Client: The target is a DUF3219 domain-containing protein from Bacilli: MEVVLNELKLDAQNVKEEIREDKGKIRKFIAFDFKVHSDDYHDVTTELYKNDFLVRVPERNLEFQAVIHNYSTSVTDLYVQDAVGDFKLELIEK

The starting minibinder is: SEEEKRQQVIELLKRVLRAMMSIFAERAEEEEGSEKGERYKKWVKAYGETEGTLEGRSLKELIIFFPIAYDQLAFLSKEKAEEYLKEYEEIMNQ

Predicted complex (target, then binder):
């Protein structure tokens, strides 16, 4: 499933949407997994450091402004030459 | 204190980002005039911009950013990354 963060297109897996209450406000939440080839790793992570995204999921007609709620990756897979990193990303509406 | 931890994580992240910028700047010189060289320059610039934002980030944001930065550095130098991880763990266990 395509998830777009600003202009960064990700092939996302296990896409989970939720509605969360945060500080008395209703906020959209999305969690998903994606894979990044080692050649592209720095392009992905430098975009993540912006921590300010227009999130779009065209297949679900979903669009909202978000920040990172949580991030994790499989460290051991990333350090093998020609490795594909497994990333887990959680975003919450601003 | 939480503010003391925040400042310690900021200083550690600056060192991690600067280590990566130094590596990529050297590689950019080695690959001058190529597409690969231009990618290294792009990353140096992006990490420099990230470094400039750290003072304005909450401890919660910095805790999210550290594993991202650690994973990036570990791809380039596992030994250096492990050194910084030990420092991070010491900060967070205080």

How does it sit?

Consultant: Its second helix faces the target's acidic D39, D40 and D43, while its third lies across target tyrosines Y41, Y49, Y71 and Y79. All structures and binding effects here are computed, not measured.

Client: What does W43H+I68W do?

Consultant: Binder W43 touches target H42 and D43, and binder I68 nestles against target T45, Y49 and Y71. Computed binding drops sharply. No reliable complex emerges; tryptophan may overcrowd position 68, but either mutation could be responsible.

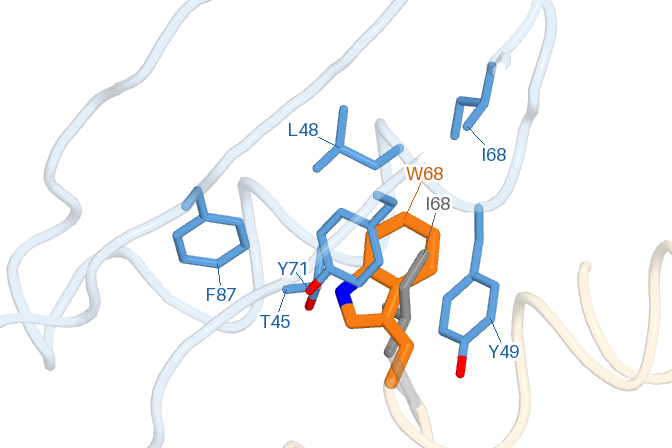
I68W near target T45, Y49 and Y71, with the old side chain gray, the new orange and target residues blue. Only one of the repeated predictions is pictured each time, with dashes for its possible hydrogen bonds; a bond that most other predictions lack is treated as absent in the text.

Client: And R39K+W43Y?

Consultant: Binder R39 forms salt bridges with target D40 and D43; W43 also hydrogen-bonds to the latter. The mutant scores level with the start. Lysine keeps only the D43 bridge, while tyrosine reproduces tryptophan's contacts, so similar chemistry seems sufficient.

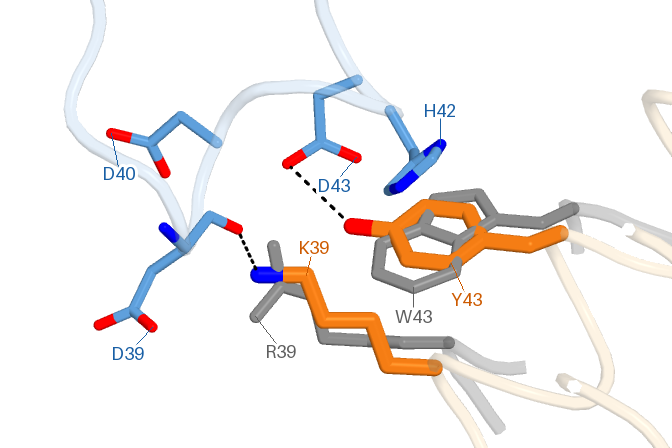
R39K+W43Y beside target D39, D40, H42 and D43.

Client: What about R39A+F65R?

Consultant: R39 pairs with those aspartates, and binder F65 rests on target Y49 and N51. By the model, this mutant is far less likely to bind. Its placement is uncertain; lost charge pairing, lost hydrophobic packing or both may be the cause.

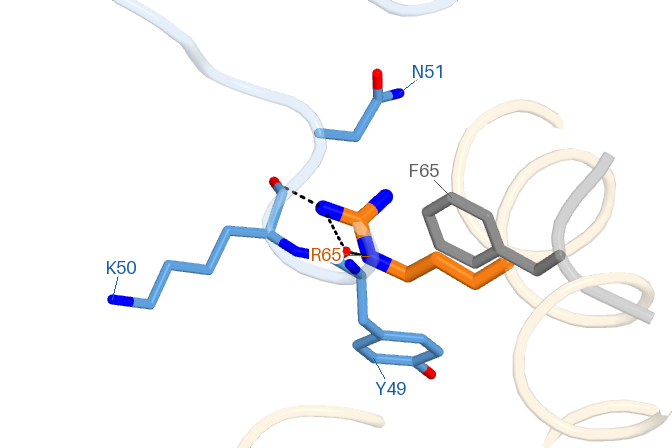
F65R near target Y49, K50 and N51.

Client: How does R57I fare?

Consultant: R57, in a binder loop, grazes target Y49, K50 and N51. The mutant scores below the start. Isoleucine makes no lasting contact, suggesting this polar edge prefers a long, polar side chain.

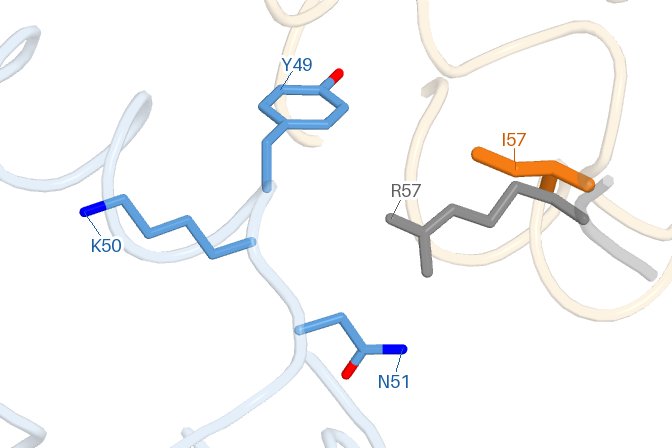
R57I near target Y49, K50 and N51.

Client: And I64K?

Consultant: Binder I64 leans on the target's I68. Computed binding goes down. Lysine only brushes target I68 and H69, probably giving up useful hydrophobic contact.

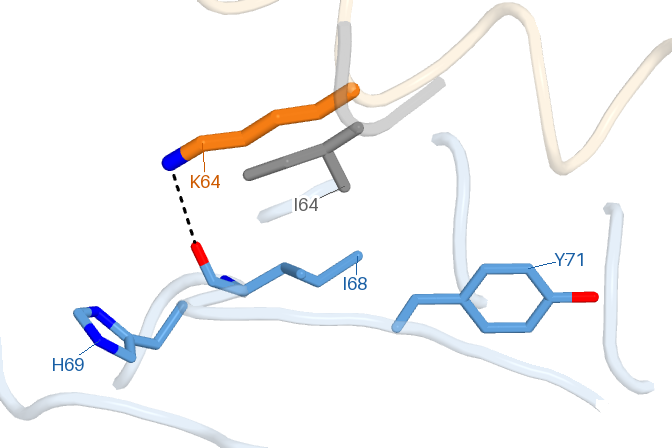
I64K beside target I68, H69 and Y71.

Client: What happens with W43Y+F65L?

Consultant: W43 covers target H42 and D43, and F65 covers target Y49 and N51. Predicted binding is essentially unchanged. Tyrosine again stands in for tryptophan, and leucine retains the Y49 contact, which is apparently enough.

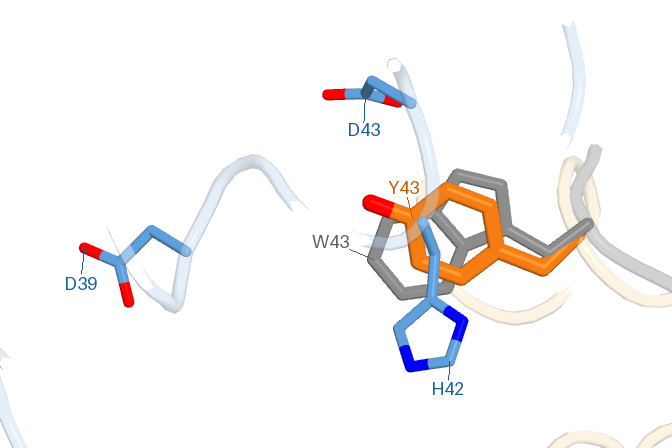
W43Y beside target D39, H42 and D43.

Client: And F65L alone?

Consultant: This replaces just the ring against target Y49 and N51. It scores alongside the start. Leucine touches Y49 only, so aromaticity looks dispensable here.

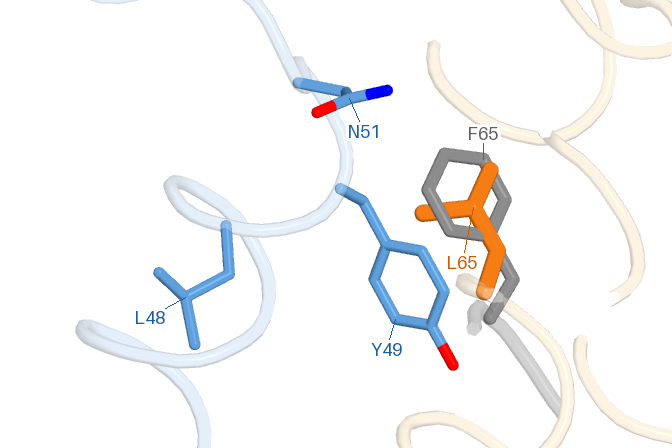
F65L near target L48, Y49 and N51.

Client: What of W43Y+Q72T?

Consultant: W43 meets target H42 and D43; binder Q72 meets target Y41, H42 and T45. Computed binding holds steady. Tyrosine preserves its predecessor's contacts and threonine keeps only Y41, hinting that glutamine contributes little overall.

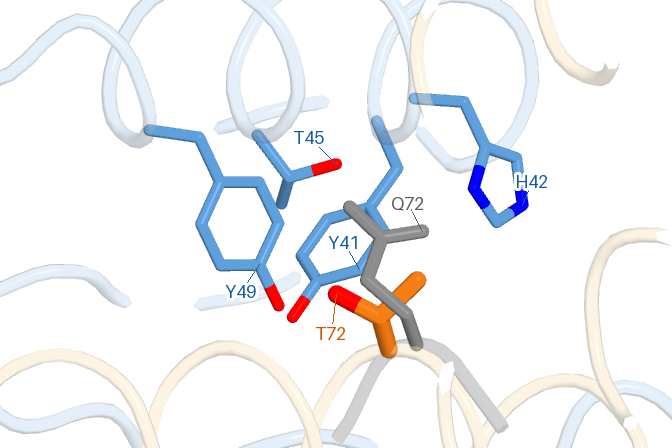
Q72T among target Y41, H42, T45 and Y49.

Client: How about F65T?

Consultant: F65, again, lies against target Y49 and N51. This mutant scores below the start, still the best design so far. Threonine scarcely reaches Y49 and is probably too small and polar to do what leucine does.

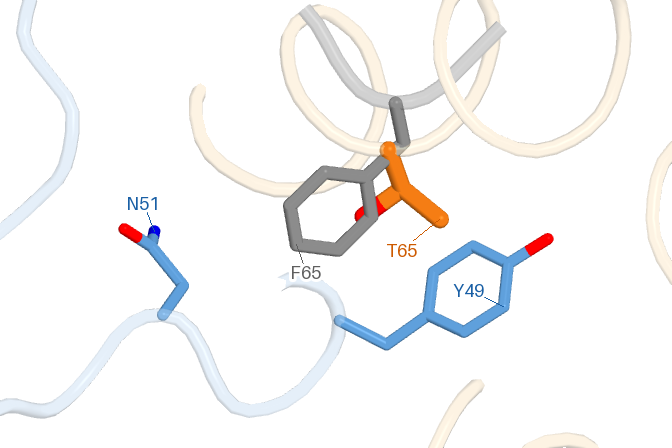
F65T near target Y49 and N51.

Client: And F65L+F75L?

Consultant: Besides F65 on target Y49 and N51, this changes binder F75, which touches target S38 and Y79. Computed binding goes up, and both mutations carry forward. L65 packs against target Y49 and adds a backbone hydrogen bond to it, while L75 shifts to target Y41 and V75. Since F65L alone is neutral, a better fit at 75 probably explains the gain, though the two may cooperate.

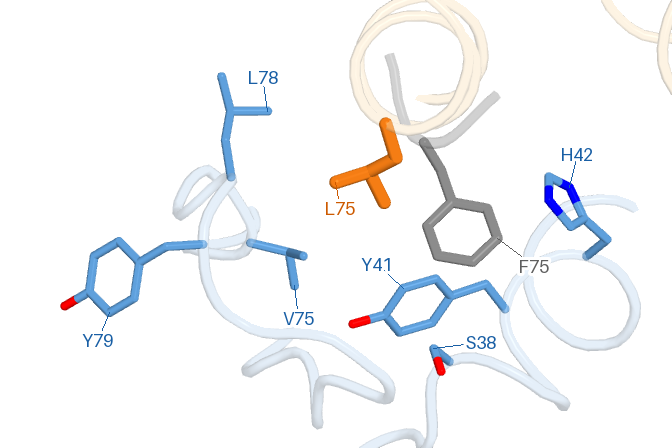
F75L among target S38, Y41, V75 and Y79.

Client: What does F24V do on that background?

Consultant: F24, on the binder's first helix, touches target H42. The mutant scores below the best design so far. Valine seems too short to reach, and the salt bridge from binder K42 to target D43 also disappears.

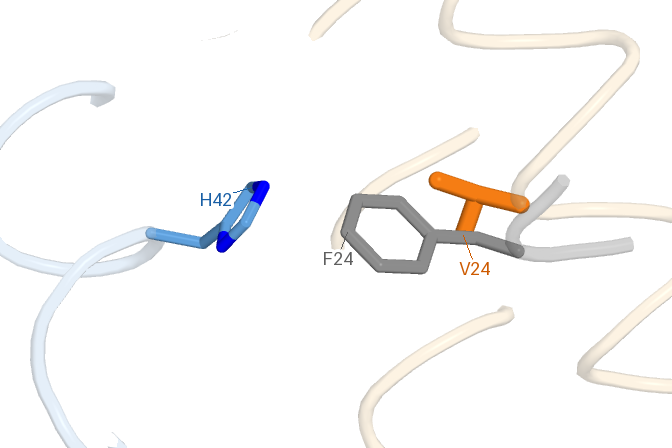
F24V near target H42.

Client: And Q72A?

Consultant: Q72 now touches target H42 and T45. The model rates the mutant more likely to bind, so Q72A is kept. Alanine retains T45, and binder L76 reaches target H42. A small, helix-favoring residue may let the helix settle, though the contacts don't establish why threonine brings no similar gain.

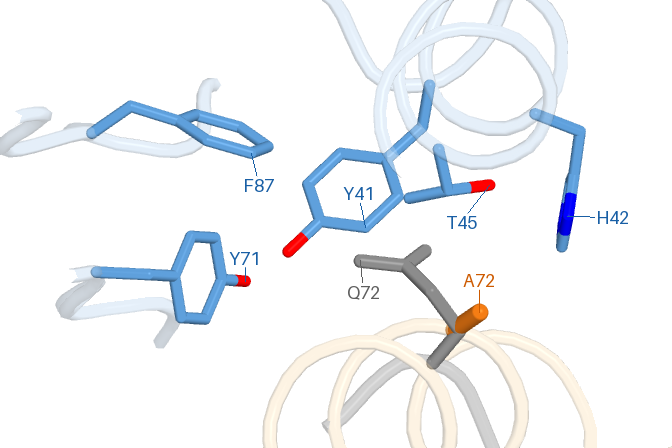
Q72A among target Y41, H42 and T45.

Client: What about L17F?

Consultant: Binder L17, on the first helix, has no consistent target contact. Computed binding rises, making this the best design so far. Phenylalanine reaches target Y49, and binder Y47 gains a hydrogen bond to that tyrosine. The larger ring plausibly helps enclose it.

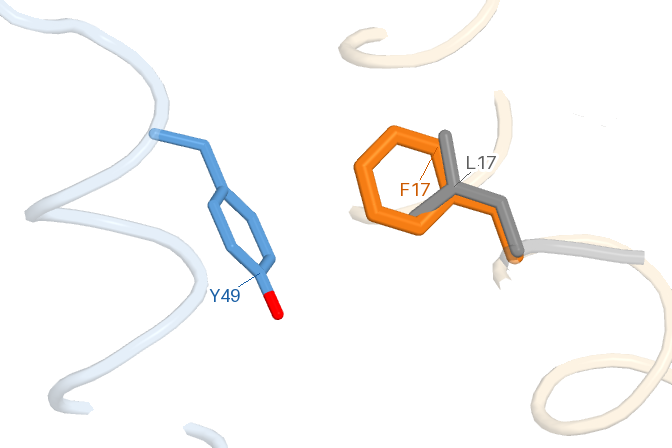
L17F beside target Y49.

Client: How does A46L+R57Q compare?

Consultant: Binder A46 touches target T46, and R57 now hydrogen-bonds to the backbone of target Y49. The mutant scores about the same, and neither mutation is kept. Leucine adds contact with target D43; glutamine keeps the backbone bond and adds one to target N51. Binder R39 trades its salt bridges for one with target D39, perhaps offsetting those gains.

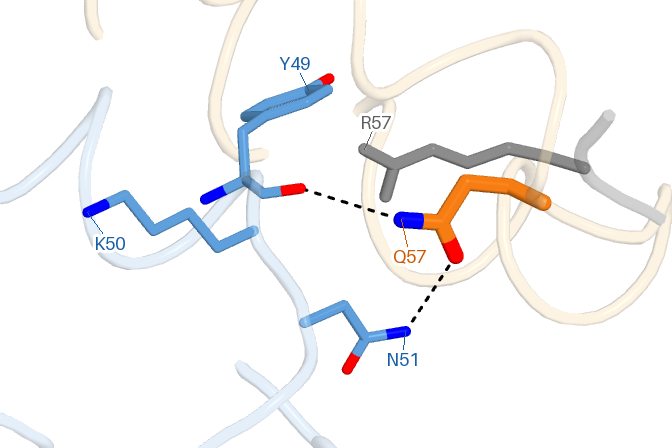
R57Q beside target Y49, K50 and N51.

Client: And A72D?

Consultant: Binder A72 sits against target Y41 and T45. Computed binding hardly moves, so alanine stays. Aspartate hydrogen-bonds to target H42, T45 and Y49, but binder Y47 loses its bonds to the latter two, suggesting an even exchange.

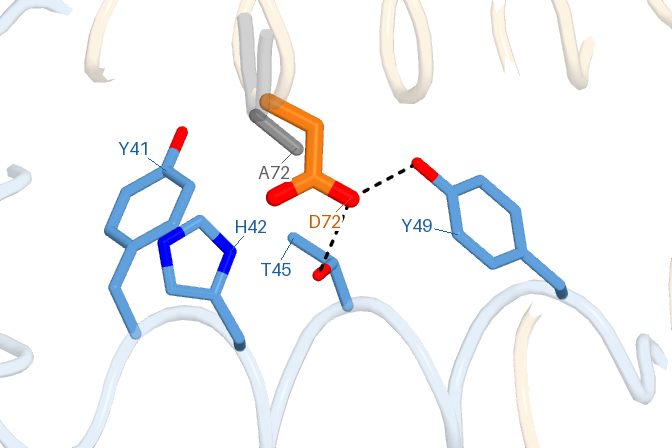
A72D among target Y41, H42, T45 and Y49.

Client: What does E61L do?

Consultant: Binder E61 touches and hydrogen-bonds to target N51. The mutant is less likely to bind, by the model. Leucine keeps the contact but cannot form the bond, which probably accounts for the decline.

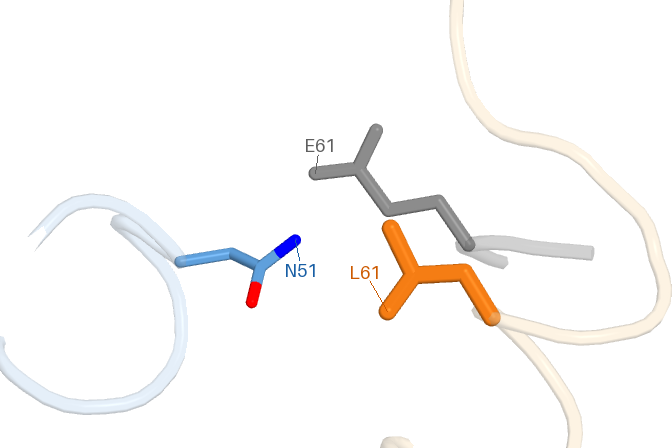
E61L beside target N51.

Client: Which design is best overall?

Consultant: L17F+F65L+Q72A+F75L scores far above the start, with a confidently predicted interface: SEEEKRQQVIELLKRVFRAMMSIFAERAEEEEGSEKGERYKKWVKAYGETEGTLEGRSLKELIILFPIAYDALALLSKEKAEEYLKEYEEIMNQ

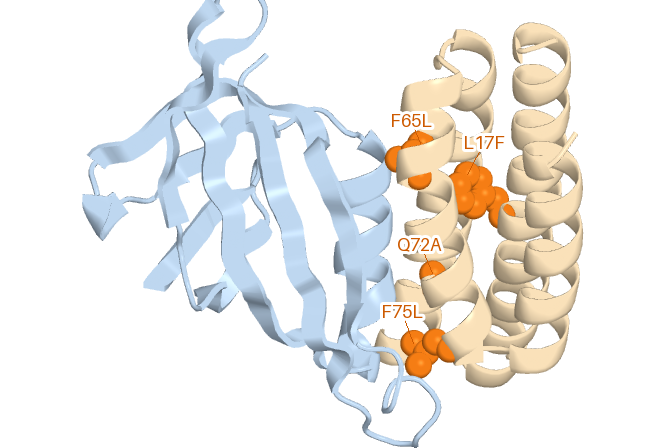
The final complex, with the target pale blue, the binder pale orange and changed side chains as orange spheres.

Client: So what does this target want from a binder?

Consultant: The predictions favor surrounding target Y49 with largely hydrophobic side chains: binder F17, Y47, I68, and leucine or phenylalanine at 65. Target H42 suits aromatic neighbors, namely F24 and tryptophan or tyrosine at 43. Near target Y41 and T45, they favor leucine at 75 and a compact alanine or aspartate at 72, while binder I64 supplies a nonpolar partner for the target's I68.

Polar regions appear to want matching chemistry: arginine or lysine at 39 for the target's aspartates, and hydrogen-bonding side chains at 57 and 61 near target N51.

The predictions argue against shrinking 24 to valine or 65 to threonine, placing lysine at 64, or making 57 or 61 hydrophobic. They strongly disfavor W43H+I68W and R39A+F65R, though only as pairs.